# Changing a minibinder against ferredoxin

The target is ferredoxin from Cellulomonadaceae.

Target sequence: MKKHGTTSRLRIDAAACDGIGVCAHLASEVLELDRWGFPIITVRDLSRGELSAATRAVRACPRKALWIETSEVPSVVQRAPGVTTPS

Starting binder: MSEEDREEVRALEELLKALEKILKSKKFRRKLRKMLGGASDDRVEMVLKNHSKKIKDMMSFAKTIESPSELAELRHGAGMQAAFIAKAAAQ

Here is the predicted structure of the unmutated complex.
Amino acid sequence: MKKHGTTSRLRIDAAACDGIGVCAHLASEVLELDRWGFPIITVRDLSRGELSAATRAVRACPRKALWIETSEVPSVVQRAPGVTTPS
Amino acid sequence: MSEEDREEVRALEELLKALEKILKSKKFRRKLRKMLGGASDDRVEMVLKNHSKKIKDMMSFAKTIESPSELAELRHGAGMQAAFIAKAAAQ
């Protein structure tokens, strides 16, 4: 792996969302809509391209109901002989 | 669907009816204007109509549910609606 140290995820504040659906039209890579226009996040850990799409949705949301949460801890789920330290 | 699923549909219908009643009140309209930063009457009305239509659509959908996946859809939408209305009502 070329990259260490960060994992980004798209988050929703349900209390802020009007269900307008602009976010999914701008970021269909990472968002779907339910039948009433409320967003469903379809991607857990954002790739580089998905991060770009998520950023567009964050900026476009008229209610600021979306944000990107970044973690510095690597997400490692592997069966290879590499060592992970479980907590 | 299980009997537990049918009980949840009834509970979600009761929730949706309560949310619709709150949306129609003058007290809620004032609180929503405050949450929207003192928005114009036209903007407040647009938001109210948007959420009222969604609640009515959810109540109609609830009467036709026949599968757990449809129940999960209703649960998601009703939860989003409840969160919005609770936040505005707390203003």

Every structure and binding outcome here comes from a model, not from a measurement.

## The face of helices 3 and 4

Q: What is the verdict on N50E, M58L and K87A, with the starting binder as parent?

A: Unfavourable; predicted binding falls sharply. In the parent, Asn50 hydrogen-bonds to the backbone of target Asp18, Met58 rests on target Trp36 and Phe38, and Lys87 pairs with target Asp13. The mutant cannot be placed reliably, perhaps because it brings net negative charge toward these aspartates.

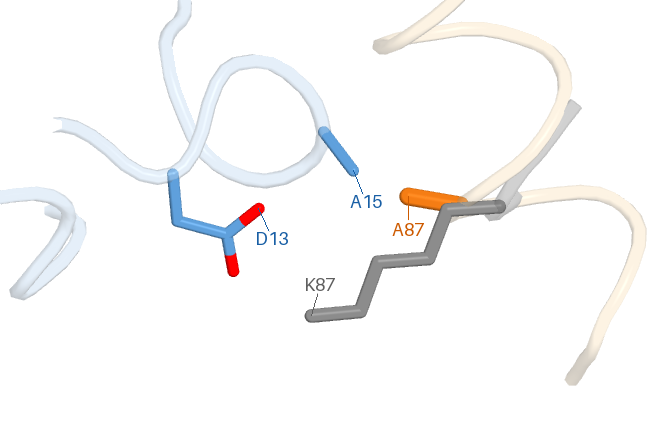
K87A overlaid on the parent's pose, with the old side chain gray, the new one orange, and target Asp13 and Ala15 blue. These views use one predicted model apiece and draw its polar contacts as dashes; the text counts only contacts that most of the models share.

Q: Do F61R and H76Y help or hurt?

A: They hurt predicted binding. The parent's Phe61 lies against target Arg35 and Trp36, and its His76 hydrogen-bonds to target Asp34. The mutant's position is uncertain, so contacts cannot explain the loss.

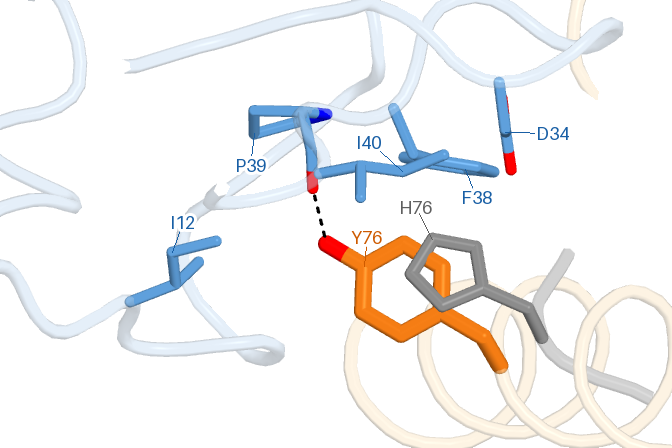
H76Y near target Asp34, Phe38 and Ile40.

Q: Should the R43E, H76Y, G77A mutant bind worse than the parent?

A: No, it is predicted to bind far better, and becomes the parent. Binder Arg43 has no lasting contact, whereas Glu43 forms a salt bridge with target Arg63. Binder Tyr76 hydrogen-bonds to the target's Pro39 backbone instead of Asp34, and binder Ala77 adds a methyl group against target Trp36 and Phe38. Charge pairing and a closer fit probably contribute, though no change is isolated.

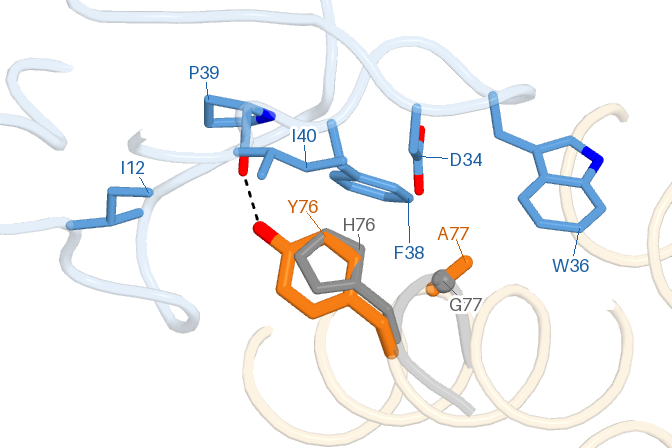
H76Y and G77A with target Asp34, Trp36, Phe38 and Pro39.

Q: Is the F61R, M80Y mutant a stronger binder than the parent?

A: Yes, stronger in the model, and both changes carry forward. Binder Tyr80 keeps methionine's contacts with target Ala14, Cys17 and Phe38, reaches Ile12 and Pro39, and hydrogen-bonds to the Pro39 backbone. Binder Arg61 still touches target Arg35 and Trp36, while binder His51 and Asp57 gain hydrogen bonds to target Asp18 and Trp36 respectively. These gains may outweigh repulsion between the arginines.

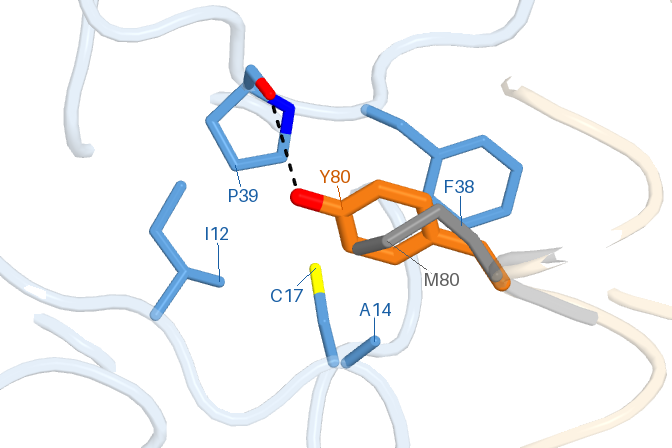
M80Y among target Ile12, Ala14, Cys17, Phe38 and Pro39.

## Around target Trp36 and Phe38

Q: Is the R61I, L74V mutant worse at binding than the parent?

A: No, the predictions are comparable, and the parent stays. Binder Ile61 keeps the contacts with target Arg35 and Trp36, and binder Val74, like leucine, only grazes Trp36. The neighbouring positive charges seem to cost the parent little.

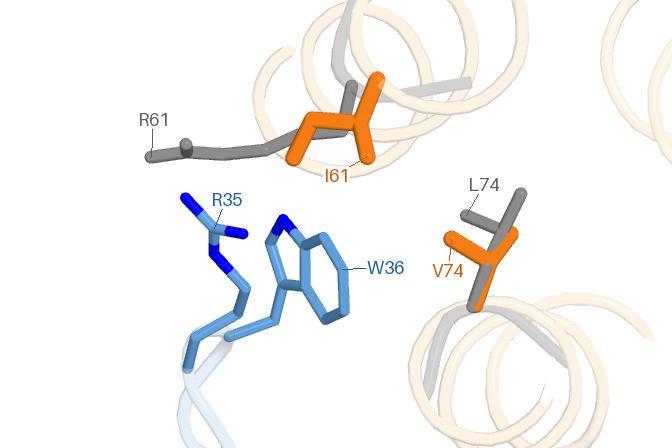
R61I and L74V beside target Arg35 and Trp36.

Q: What verdict do N50S, Y80R and F84E earn?

A: Unfavourable; modelled binding drops steeply, with no dependable pose. The parent's Asn50 bonds to the backbone of target Asp18, its Tyr80 covers a largely nonpolar patch, and its Phe84 skims target Ala14, Ala15, Cys17 and Asp18. Charged replacements for the two rings may suit this surface poorly.

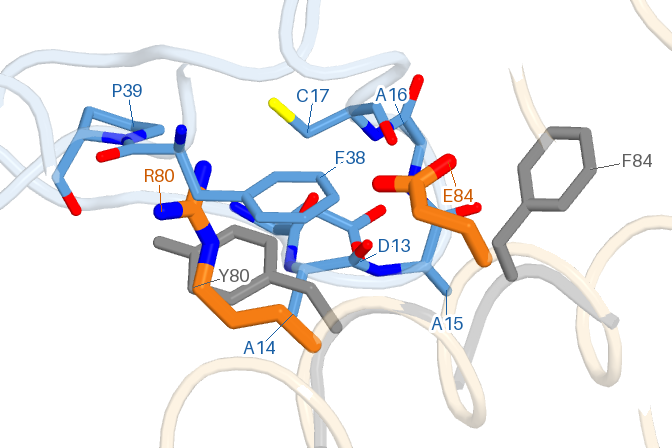
Y80R and F84E overlaid on the parent's pose, near target Ala14, Cys17 and Phe38.

Q: Do K54R, A77L and Q81R help or hurt?

A: They hurt predicted binding badly, leaving the placement unresolved. The parent's Lys54 hydrogen-bonds to the backbones of target Gly19 and Trp36, and its Ala77 and Gln81 lie against target Phe38. All three replacements are larger, so crowding is plausible.

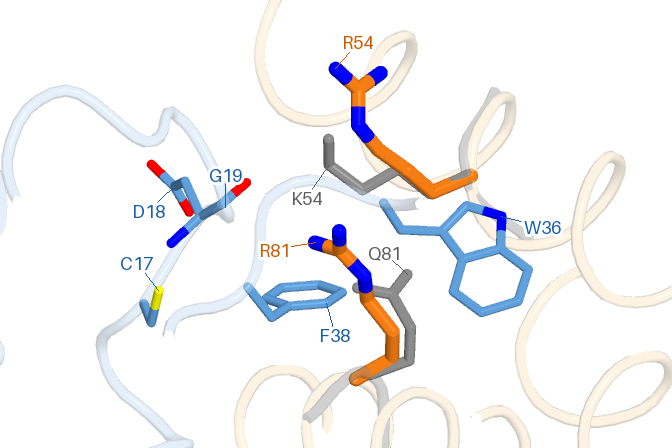
K54R and Q81R overlaid on the parent's pose, near target Gly19, Trp36 and Phe38.

Q: Should the E43Q, D57Q mutant bind worse than the parent?

A: Yes, it is expected to bind far worse, and no clear pose emerges. The parent's Glu43 pairs with target Arg63, and its Asp57 hydrogen-bonds to target Trp36. Neutral glutamine cannot form the salt bridge, which may explain part of the loss.

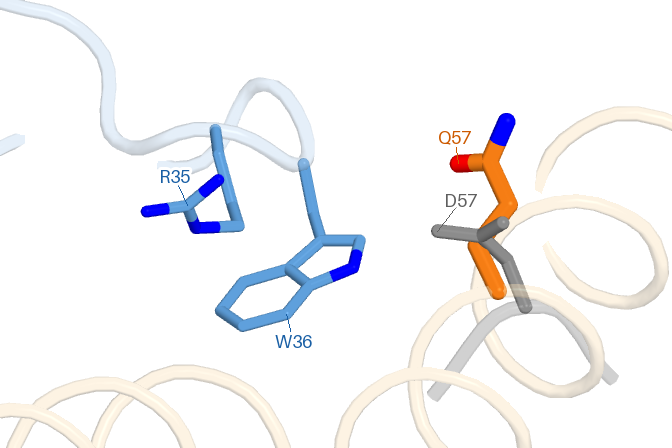
D57Q beside target Arg35 and Trp36.

Q: Do N50Y and M58S make a stronger binder?

A: No, a far weaker one by prediction, with its placement in doubt. The parent's Asn50 bonds to the backbone of target Asp18, and its Met58 leans on target Trp36. Tyrosine may be too bulky for the first site, or serine too small and polar for the second.

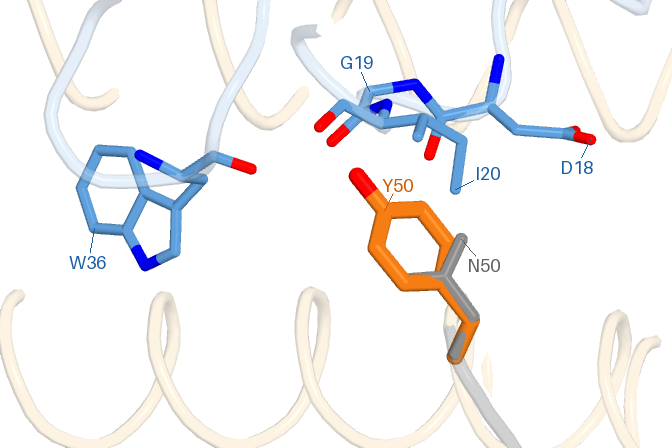
N50Y overlaid on the parent's pose, near target Asp18, Gly19 and Ile20.

Q: Is the D57A, L74M mutant worse at binding than the parent?

A: Yes, far worse in the model. Binder Met74 meets target Trp36 more fully than leucine does, but binder Ala57 loses aspartate's hydrogen bond to it. Binder His51 also loses its bond to target Asp18. The added packing apparently does not offset the losses.

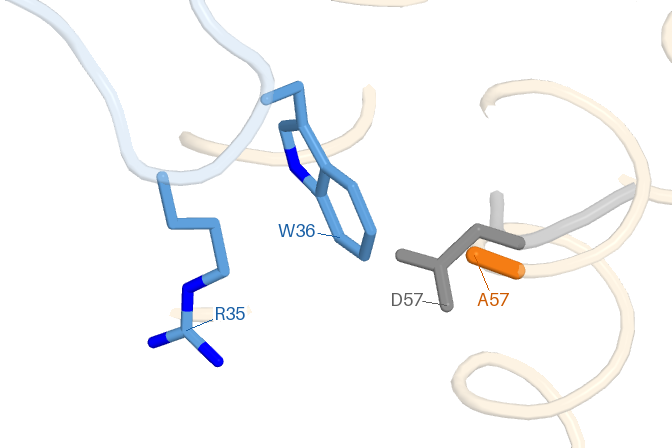
D57A beside target Arg35 and Trp36.

Q: How would you judge L74S and A77G?

A: Unfavourable; computed binding is much weaker and the pose unreliable. The parent's Leu74 only brushes target Trp36, while its Ala77 fits against target Trp36 and Phe38. Both changes remove nonpolar surface, and glycine may also loosen helix 4.

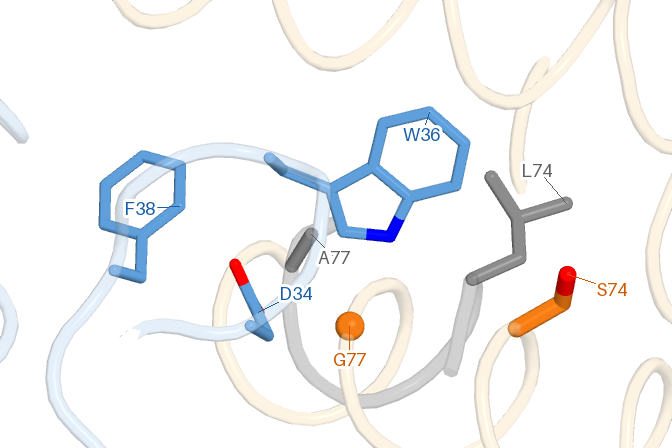
L74S and A77G near target Asp34, Trp36 and Phe38.

Q: Do K49S and Q81L help or hurt?

A: They help predicted binding, and this mutant becomes the parent. Binder position 49 has no consistent contact before or after. Binder Leu81 keeps glutamine's contact with target Phe38, where a nonpolar side chain plausibly fits better. Binder Phe84 settles onto target Ala16, Cys17 and Asp18, although binder Asn50 and His51 lose their hydrogen bonds to Asp18.

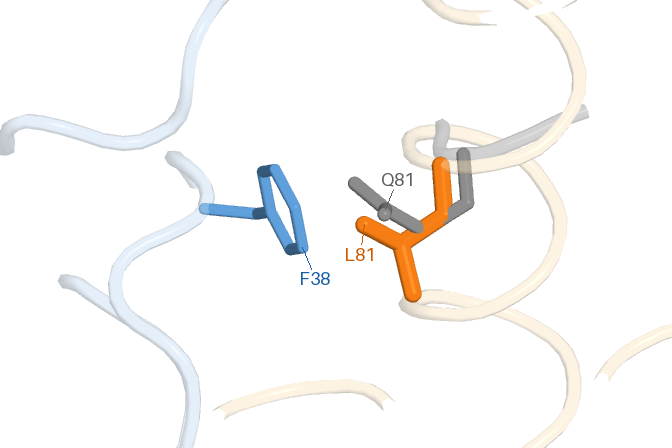
Q81L beside target Phe38.

## The target's loops

Q: Should the H51Y, K54Q mutant bind worse than the parent?

A: Yes, far worse according to the model, which cannot settle on a pose. The parent's His51 touches target Asp18, and its Lys54 links the backbones of target Gly19 and Trp36. Shorter, uncharged glutamine may fail to keep that link, though tyrosine could share the blame.

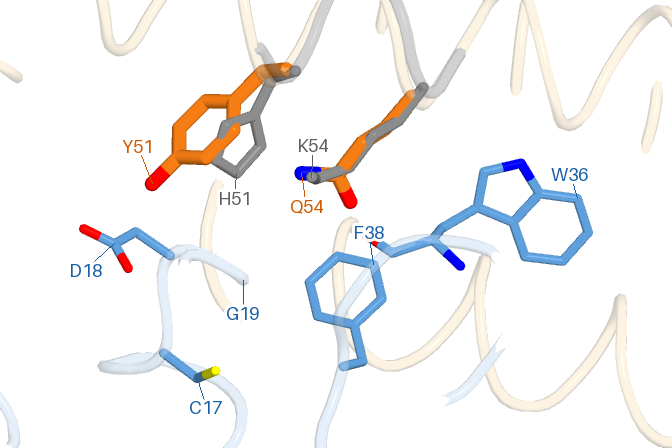
H51Y and K54Q overlaid on the parent's pose, near target Asp18, Gly19 and Trp36.

Q: Is the D57E, R61F, G79K mutant a stronger binder?

A: No, it is predicted to be about equivalent, and the parent stays. Binder Phe61 keeps the contacts with target Arg35 and Trp36, and binder position 79 remains unengaged. Binder Glu57 loses aspartate's hydrogen bond to target Trp36, suggesting that this bond is dispensable here.

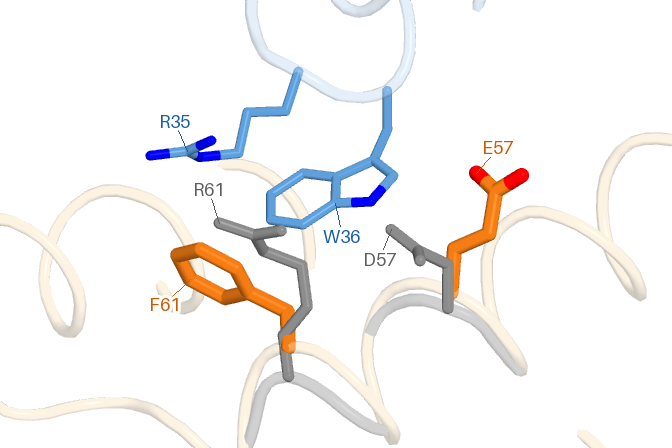
D57E and R61F beside target Arg35 and Trp36.

Q: Do L36D, E43D and L81I make binding worse?

A: Yes, far worse by prediction, without a trustworthy pose. The parent's Leu36 and Glu43 both engage target Arg63, and its Leu81 meets target Phe38. Aspartate may lack leucine's packing surface and glutamate's reach, while isoleucine's branching could alter the fit.

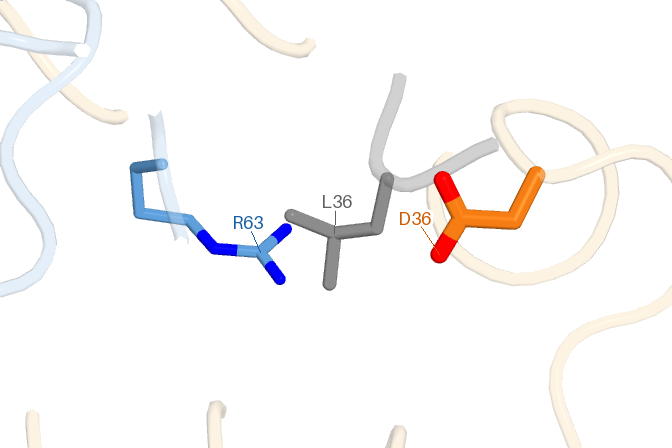
L36D overlaid on the parent's pose, near target Arg63.

Q: What is the verdict on E73D and L74F?

A: Neutral; modelled binding is roughly flat, so the parent stays. Binder Asp73 loses glutamate's salt bridge to target Arg35, and binder Phe74, like leucine, hardly reaches target Trp36. That salt bridge appears to contribute little.

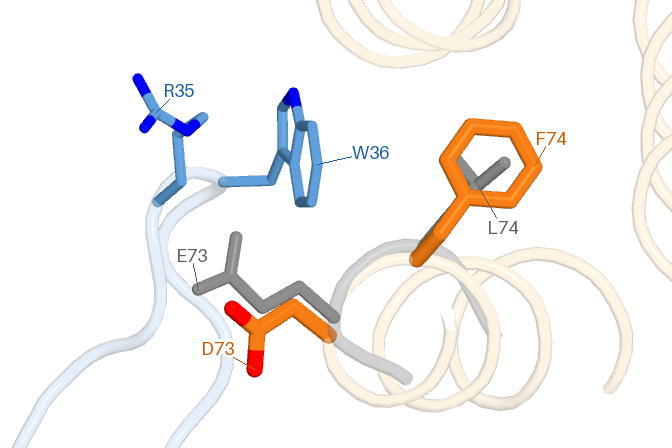
E73D and L74F beside target Arg35 and Trp36.

Q: Do E43W and Y76R help or hurt?

A: They greatly hurt predicted binding. Binder Arg76 keeps the bond to the target's Pro39 backbone and gains a salt bridge with Asp34, but packs less widely than tyrosine. Binder Trp43 gives up the pairing with target Arg63 and only grazes target Asp18. One salt bridge seemingly cannot stand in for another.

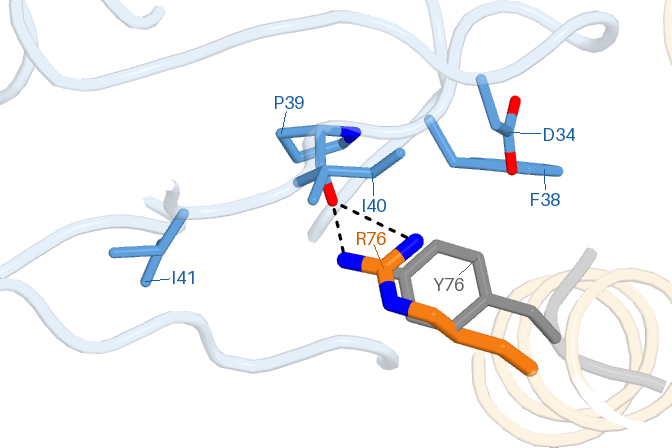
Y76R with target Asp34, Pro39 and Ile40.

## The whole interface

The best design carries R43E, K49S, F61R, H76Y, G77A, M80Y and Q81L. It is predicted to bind far better than the starting binder, with a confidently modelled interface.

Final sequence: MSEEDREEVRALEELLKALEKILKSKKFRRKLRKMLGGASDDEVEMVLSNHSKKIKDMMSRAKTIESPSELAELRYAAGYLAAFIAKAAAQ

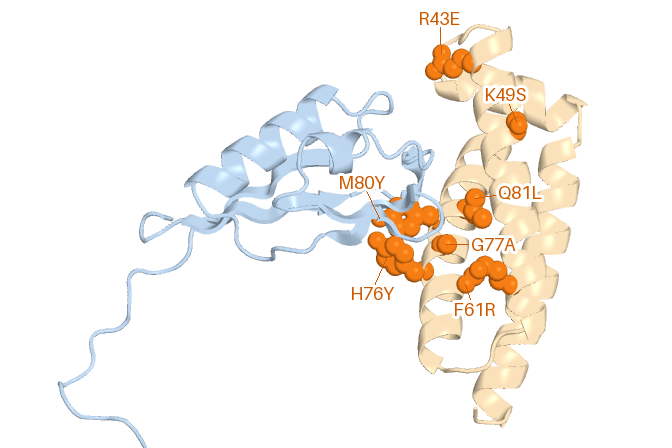
The final complex, with the target pale blue, the binder pale orange and the changed side chains as orange spheres.

The predictions favour a binder that covers target Trp36 and Phe38 with close nonpolar contacts, using a small Ala77 alongside Met58 and Leu81. They favour tyrosines at binder positions 76 and 80, which combine packing with hydrogen bonds to the target's Pro39 backbone. Around these, binder Lys54 bonds to target loop backbones, binder Phe84 covers target Ala16 to Asp18, and binder Glu43 supplies a long acidic side chain for target Arg63.

Binder positions 61, 73 and 79 appear more tolerant, and 74 accepts valine or phenylalanine. At binder position 57, only acidic residues appear in designs that hold their predicted binding. The predictions disfavour mutants that replace binder Glu43 or Lys54, put charges at 80, 81 or 84, or enlarge or shrink Ala77. Because every mutant combines changes, these single-position preferences remain inferences.